Student: The only tryptophan in our target, a DUF4377 domain-containing protein from Seonamhaeicola, sits in a site rich in strands and acidic side chains.

The target is: MKALYLIVLFFGIVSNNNADQNTETVKAIFDFHDDGTFYFIDSADENETYTFLKADENAFKTYDLTDSKYEGKVFNITYRVETEKDDFDEDYDVWIIIKLDMVK

The starting nanobody is: QVQLQESGGGLVQAGGSLRLSCATSTHISRFETMAWFRQAPGKEREFVAVLRLPRDRTDYANSVKNRFTISRDNAKNTVYLQMNSLKPEDTAVYYCAASRPGRTSTNPEYYDNWGQGTQVTVSS

A model of the two together, with the target as the first chain:
Amino acid sequence: MKALYLIVLFFGIVSNNNADQNTETVKAIFDFHDDGTFYFIDSADENETYTFLKADENAFKTYDLTDSKYEGKVFNITYRVETEKDDFDEDYDVWIIIKLDMVK
Amino acid sequence: QVQLQESGGGLVQAGGSLRLSCATSTHISRFETMAWFRQAPGKEREFVAVLRLPRDRTDYANSVKNRFTISRDNAKNTVYLQMNSLKPEDTAVYYCAASRPGRTSTNPEYYDNWGQGTQVTVSS
Repeated sequence: MKALYLIVLFFGIVSNNNADQNTETVKAIFDFHDDGTFYFIDSADENETYTFLKADENAFKTYDLTDSKYEGKVFNITYRVETEKDDFDEDYDVWIIIKLDMVK
Repeated sequence: QVQLQESGGGLVQAGGSLRLSCATSTHISRFETMAWFRQAPGKEREFVAVLRLPRDRTDYANSVKNRFTISRDNAKNTVYLQMNSLKPEDTAVYYCAASRPGRTSTNPEYYDNWGQGTQVTVSS
């Protein structure tokens, strides 16, 4: 039975090979790091904030945001959002840094 | 499921004061942002005050700045809105809102958790 392979490959390739389909980019000012959480302010609207609870293994390869010297610097932040369970078995969204590109 | 419950609303004369409370069913530290919104009859829900954790940064709508103060008491899992120098235009239903870490704003669409509201009526 090989027909399912062709159908699964078609939908699987579209779904699995488009890792960037759930990725977004925001331009924001690095505010501070606290206990593994990274806080940003939107570069155009100080009332908009972005908080990332995690970063991918290679996200800090160029700019390690645990270093306070990057506070106040503007980044293009590529990120994804995953749903996780907390300690009380409740769903919550986790914003995860994938890549950082410093602006200027 | 997280629950928010407002209290402290009522009728007050212009120039008076009220303190609203928002009790949470969980530790406040689970949230990044606690806020107050209000809605007067025939108007859209509008931002009043925000408290951003962990540094307790605050901001206020221009119409309430220097009259209202947002604060918290972690031991009581409670957020407060102290409202001084009340005016008839402050008459509204006041809502407590909270959001987990992520994207936050003065836009009510970014808040996942809402109280049922408490009526504040300011008479002239």

How should I read the variants?

Tutor: Every structure and outcome here is a computed prediction, with no assay behind it. Numbering is sequential, not an antibody scheme. Mutated residues are the binder's, and their contact partners the target's. Each variant is built on, and compared with, the best design so far: the baseline.

Student: What about histidine in place of Glu32, threonine in place of Arg52 and tyrosine in place of Thr104? Glu32 in CDR1 hydrogen-bonds to Thr51, Arg52 in CDR2 to Asn47 and Thr49, and Thr104 in CDR3 to Thr49.

Tutor: A large predicted loss. No reliable pose emerges, perhaps because several bonds along one target strand are disturbed together.

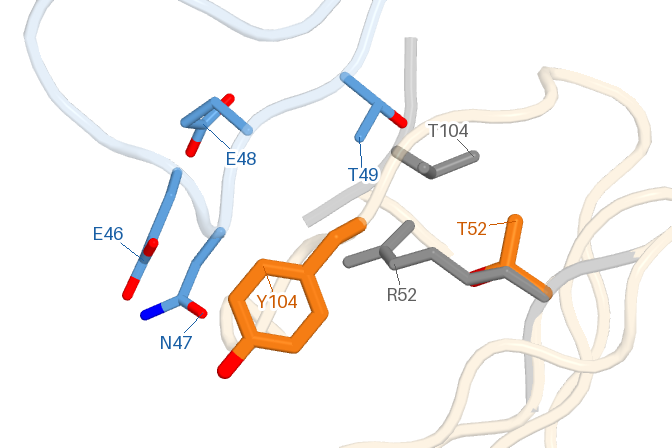
Tyr104 and Thr52 near target Asn47 and Thr49, with old side chains gray, new ones orange and target residues blue. In every panel, a dashed line is a polar contact in that particular model; the text counts only contacts that most of the models share.

Student: And histidine in place of Arg30, phenylalanine in place of Arg55 and histidine in place of Gly102? Arg30 salt-bridges Asp86 and touches Phe88, Arg55 lies against Phe32, and Gly102 pairs backbones with Thr51.

Tutor: That ranks far worse, with no dependable placement. Backbone pairing may leave little room for a side chain at 102.

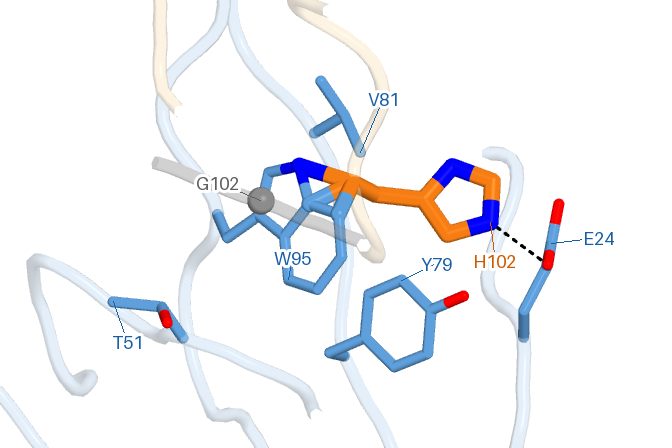
Histidine in place of Gly102, with target Thr51 and Trp95.

Student: Glutamine in place of Arg52, tryptophan in place of Arg55 and asparagine in place of Thr104, which between them contact Asn47, Thr49 and Phe32?

Tutor: Predicted binding is sharply reduced and the pose uncertain. Glutamine may be too short to reach both of Arg52's partners.

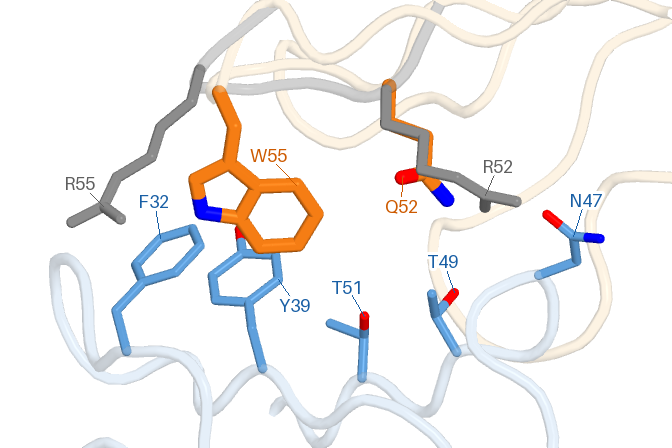
Trp55 and Gln52 overlaid near target Phe32, Asn47 and Thr49.

Student: Pro54 rests on Phe32 and Tyr39. What of tryptophan in place of Pro54, with glycine in place of Arg30 and aspartate in place of Gly102?

Tutor: It underperforms badly in silico, without a credible pose. Tryptophan may crowd those rings, while the other mutations make the binder more negative against an acidic surface.

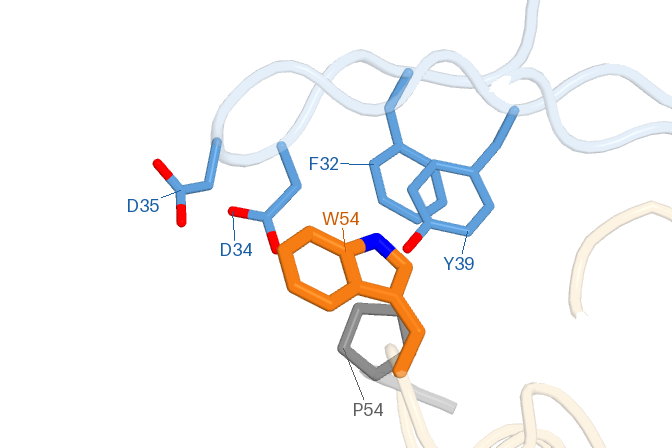
Tryptophan in place of Pro54, overlaid near target Phe32 and Tyr39.

Student: Take aspartate in place of Arg57, serine in place of Asp59, isoleucine in place of Gly102 and leucine in place of Arg103. Arg57 salt-bridges Asp31, Asp59 grazes Asn47, and Arg103 salt-bridges Glu48 while lying against Tyr50 and that tryptophan, Trp95.

Tutor: The predicted loss is large. No pose is trustworthy, plausibly in part because two salt bridges are forfeited.

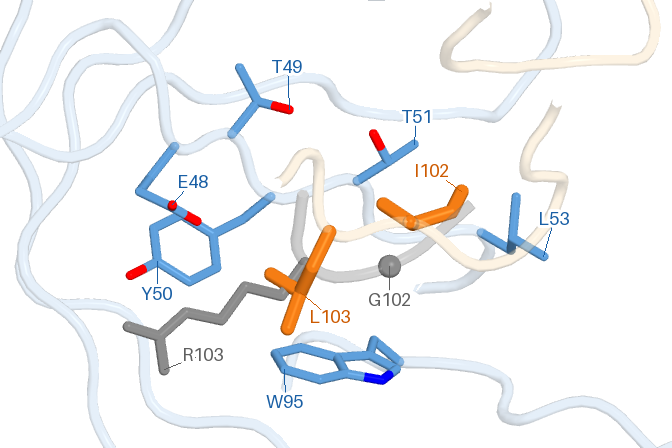
Leu103 and Ile102, with target Glu48, Tyr50 and Trp95.

Student: Valine in place of Thr33, glycine in place of Ser99 and aspartate in place of Asn107? None of the originals touches the target consistently.

Tutor: This ranks worse. The replacements make no lasting contact either, so contacts don't explain it.

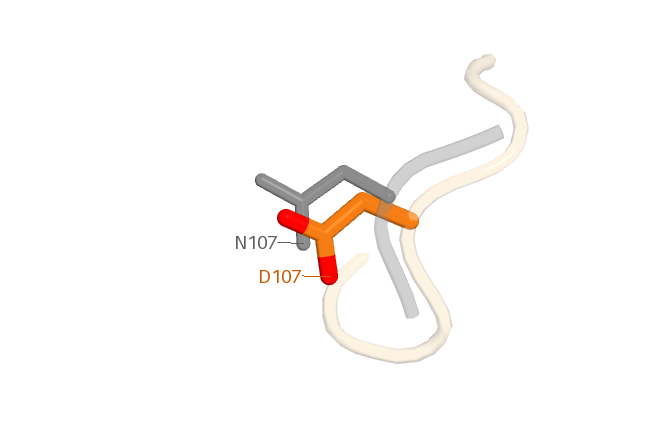
Aspartate in place of Asn107, with no target residue nearby.

Student: Tyrosine in place of Arg100, isoleucine in place of Thr106 and phenylalanine in place of Tyr111, all in CDR3? Arg100 salt-bridges Asp86 and touches Tyr92, Thr106 meets Asn47, and Tyr111 has no regular partner.

Tutor: A predicted gain, and all three enter the baseline. Tyr100 hydrogen-bonds to Asp86 and leans on Tyr92, Ile106 brushes Asn47, and Phe111 stays unengaged. Aromatic packing may help, but no mutation is isolated.

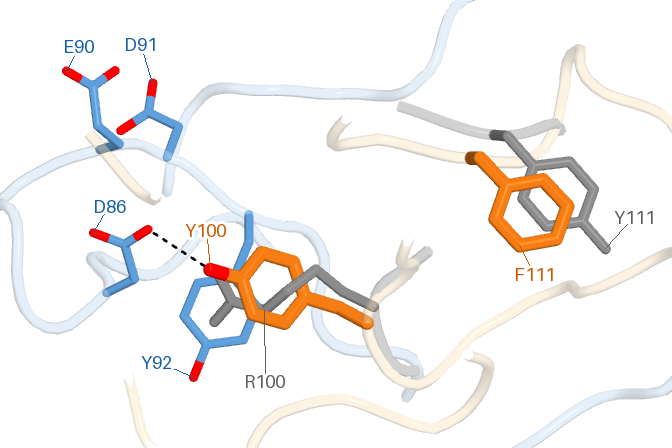
Tyr100 and Phe111, with target Asp86 and Tyr92.

Student: How about aspartate in place of Glu32, alanine in place of Ser99, phenylalanine in place of Arg103 and serine in place of Thr104? All but Ser99 contact the strand from Glu48 to Thr51.

Tutor: Predicted binding is improved, making this the baseline. Asp32 keeps the Thr51 bond, Ser104 keeps the backbone bond to Thr49, and binder Arg52 regains its own Thr49 bond. Phe103 covers Glu48, Tyr50 and Trp95, suggesting that packing can suffice there without a salt bridge.

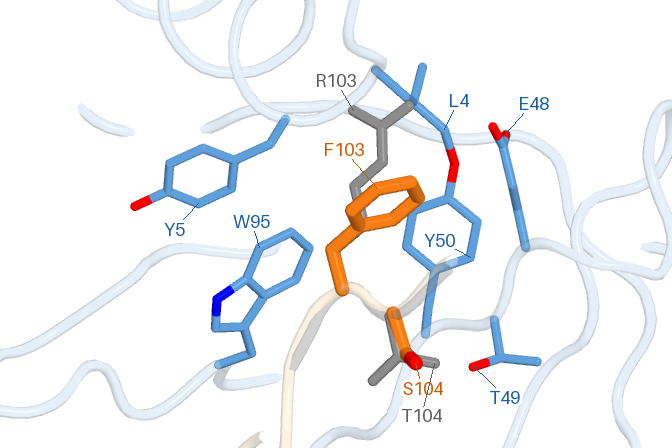
Phe103 and Ser104, with target Thr49, Tyr50 and Trp95.

Student: Then proline in place of Phe103 and glutamate in place of Ser104, on that strand, plus aspartate in place of Pro54, beside target Phe32?

Tutor: It ranks far worse, with no clear pose. The acidic target may repel two added carboxylates.

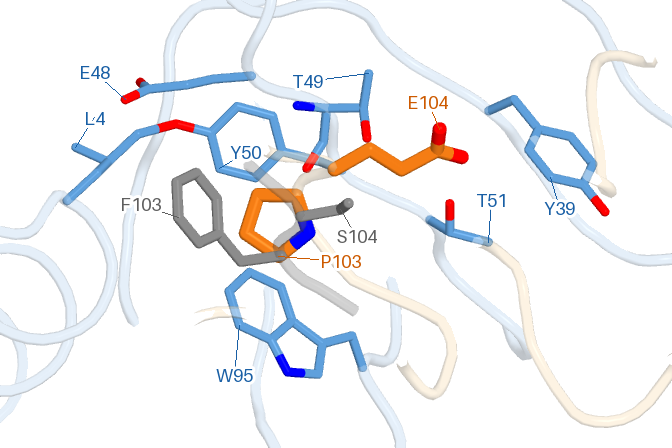
Pro103 and Glu104 overlaid near target Glu48, Thr49 and Trp95.

Student: What about proline in place of Phe103 with lysine in place of Arg30 and asparagine in place of Asp32? Arg30 now salt-bridges Asp87, and Asp32 bonds to Thr51.

Tutor: A large predicted loss, although both those contacts survive. Pro103 touches Tyr50 and Trp95, and its backbone bonds to Lys2. The contacts give no clear explanation, though proline may strain the loop.

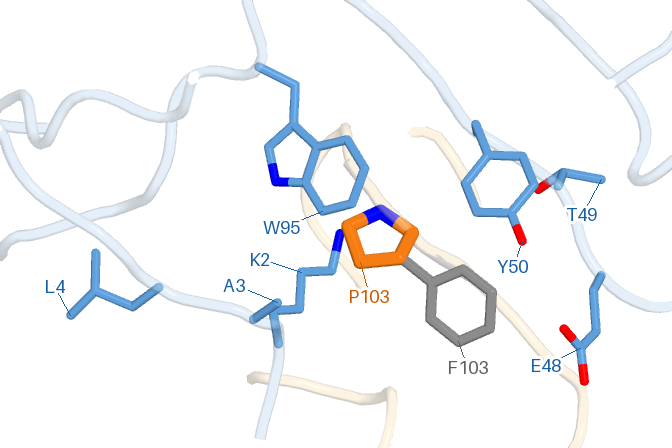
Proline in place of Phe103, with target Lys2, Tyr50 and Trp95.

Student: Alanine in place of Pro54, arginine in place of Phe103 and proline in place of Asn107? The first two sit on the target's aromatic patches, while Asn107 lacks a partner.

Tutor: This outperforms the baseline in silico and replaces it. Ala54 still meets Phe32 and Tyr39, and Arg103 restores the Glu48 salt bridge while keeping the packing. That bridge may help, as might loop stiffening by Pro107, which makes no stable contact.

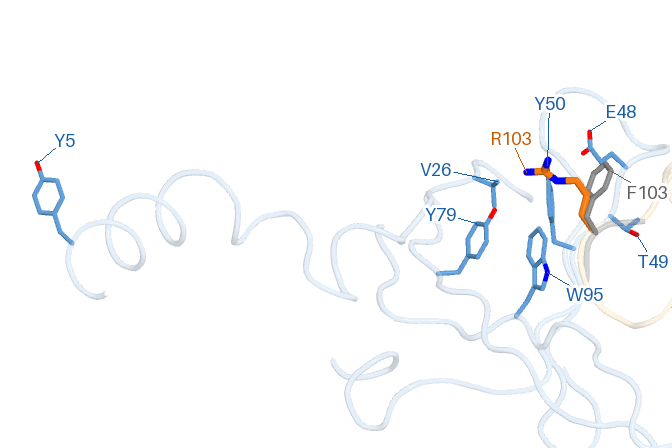
Arginine in place of Phe103, with target Glu48, Tyr50 and Trp95.

Student: Asparagine in place of Arg55, histidine in place of Arg57 and leucine in place of Arg103, whose partners include Phe32, Asp31 and Glu48 respectively?

Tutor: Predicted binding is greatly reduced. The pose shifts, all three positions lose steady contact, and binder Arg52 loses its Asn47 bond. These arginines probably anchor the binder together.

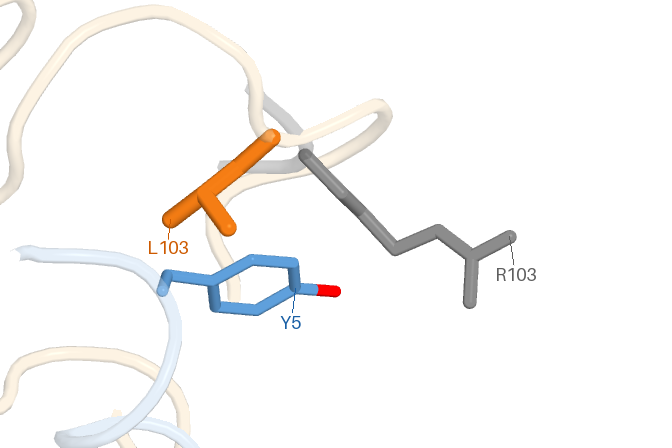
Leucine in place of Arg103, with the binders superimposed near target Tyr5.

Student: Lysine in place of Thr26, tyrosine in place of Arg30 and leucine in place of Pro101? Thr26 skims Phe88, Arg30 engages Asp86 and Asp87, and Pro101 nestles against Thr51 and Leu53.

Tutor: It underperforms severely in silico and cannot be placed reliably. Losing a salt bridge or proline's rigidity could be responsible.

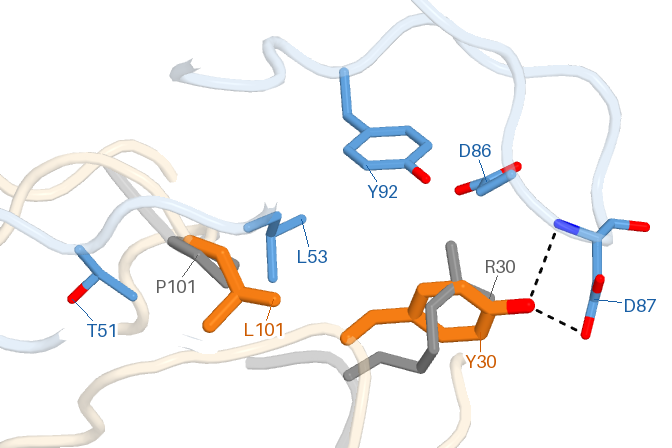
Leu101 and Tyr30, with target Thr51, Leu53 and Asp87.

Student: Consider lysine in place of Arg30, methionine in place of Asp32, aspartate in place of Gly102 and serine in place of Arg103. The originals hold Asp87, Thr51 and the Trp95 patch.

Tutor: That ranks far worse, its pose unresolved. Serine is probably too small to cover the patch, and methionine is a poor hydrogen-bond partner.

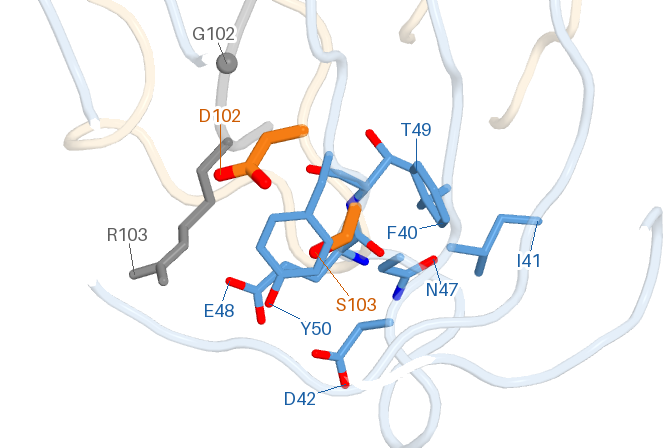
Ser103 and Asp102 overlaid near target Glu48 and Tyr50.

Student: Leucine in place of Asp32, histidine in place of Arg57 and glutamine in place of Gly102? Arg57 pairs with Asp31, the others with Thr51.

Tutor: A steep predicted loss, with no convincing pose. Both hydrogen bonds to Thr51 may suffer.

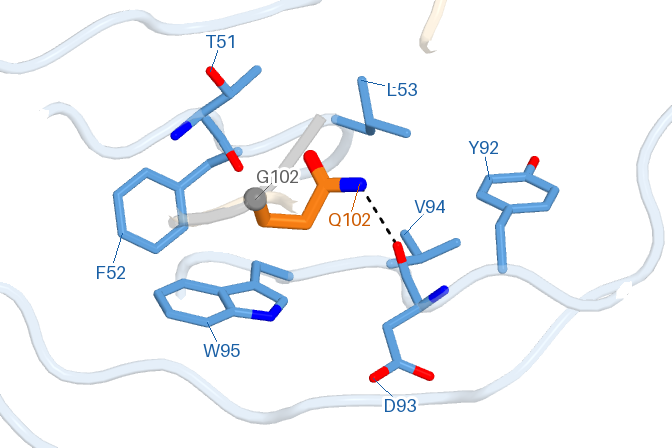
Glutamine in place of Gly102, with target Thr51 and Leu53.

Student: What about reverting, with proline in place of Ala54, arginine in place of Tyr100 and threonine in place of Ser104? Ala54 meets Phe32 and Tyr39, Tyr100 now only grazes Asp86, and Ser104 pairs with Thr49.

Tutor: Predicted binding is essentially unchanged, so the baseline stays. Pro54 packs similarly, Arg100 recovers its Asp86 bridge and Tyr92 contact, and Thr104 adds a Thr49 bond. Extra contacts need not improve the ranking.

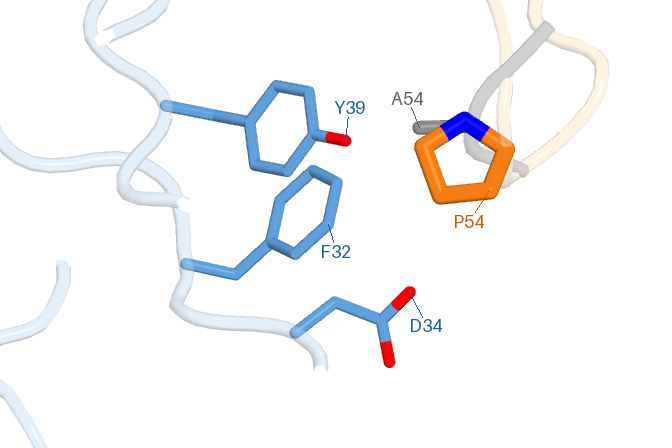
Proline in place of Ala54, with target Phe32 and Tyr39.

Student: Methionine in place of Asp32, asparagine in place of Ala54 and leucine in place of Pro101, which together touch Thr51, Leu53, Phe32 and Tyr39?

Tutor: Predicted binding falls sharply and the pose is doubtful. Polar asparagine may suit the rings poorly, and leucine may distort CDR3.

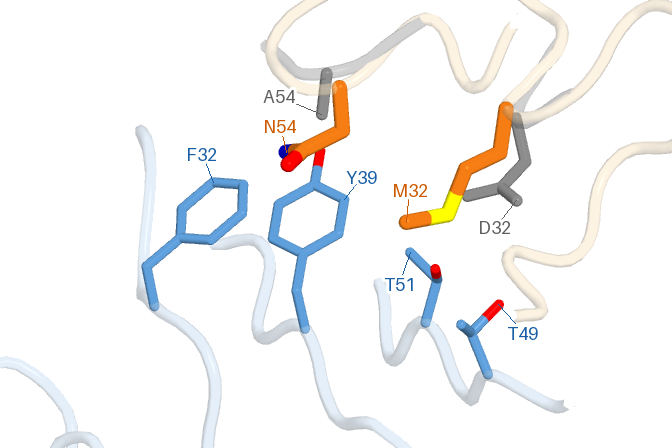
Asn54 and Met32 overlaid near target Phe32, Tyr39 and Thr51.

Student: And lysine in place of Gly102, proline in place of Ser104 and lysine in place of Ser105? They contact Thr51, Thr49 and Glu48 respectively.

Tutor: It ranks far worse, without a settled pose. Proline lacks an amide hydrogen and may break the strand pairing, whatever the added positive charge offers.

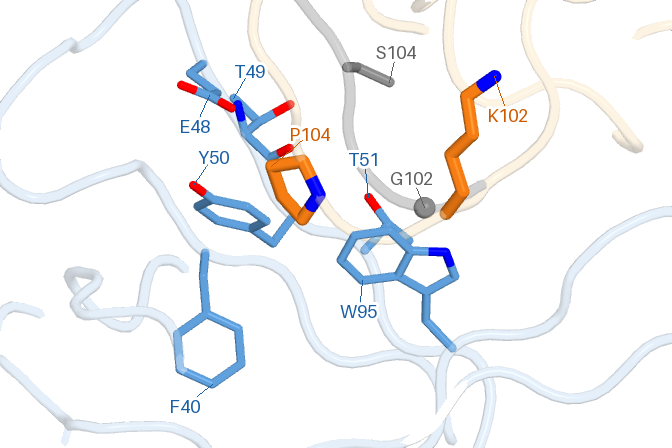
Pro104 and Lys102 overlaid near target Thr49 and Thr51.

Student: Which design comes out best?

Tutor: The one carrying Asp32, Ala54, Ala99, Tyr100, Ser104, Ile106, Pro107 and Phe111. It ranks far better than the start, with a confidently predicted interface.

Its sequence is: QVQLQESGGGLVQAGGSLRLSCATSTHISRFDTMAWFRQAPGKEREFVAVLRLARDRTDYANSVKNRFTISRDNAKNTVYLQMNSLKPEDTAVYYCAAAYPGRSSIPPEYFDNWGQGTQVTVSS

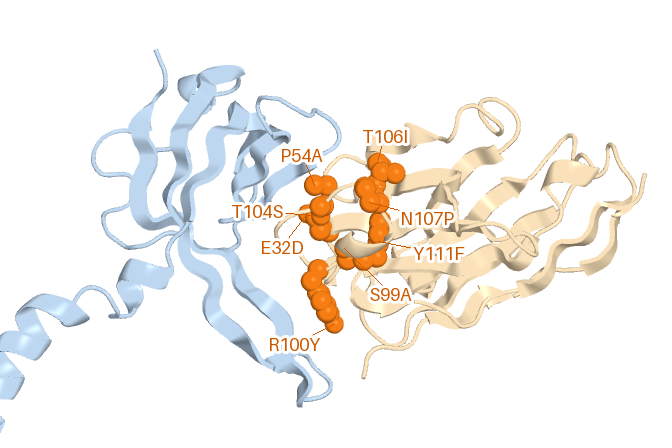
The final complex, with the target pale blue, the binder pale orange and mutated side chains as orange spheres.

Student: So what does this target want from a binder?

Tutor: The predictions favor a CDR3 that pairs backbones with target Thr49 and Thr51, using Pro101, Gly102 and serine or threonine at 104. Position 103 suits arginine or phenylalanine across target Glu48, Tyr50 and Trp95. They also favor arginines at 30 and 57 facing target aspartates, Arg52 and an acidic residue at 32 for hydrogen bonds, and Arg55 with alanine or proline at 54 against target Phe32.

They disfavor replacing Gly102, putting proline at 103 or 104, placing bulky or polar groups at 54, and removing several arginines at once. Because the mutations come in groups, each of these preferences remains an inference.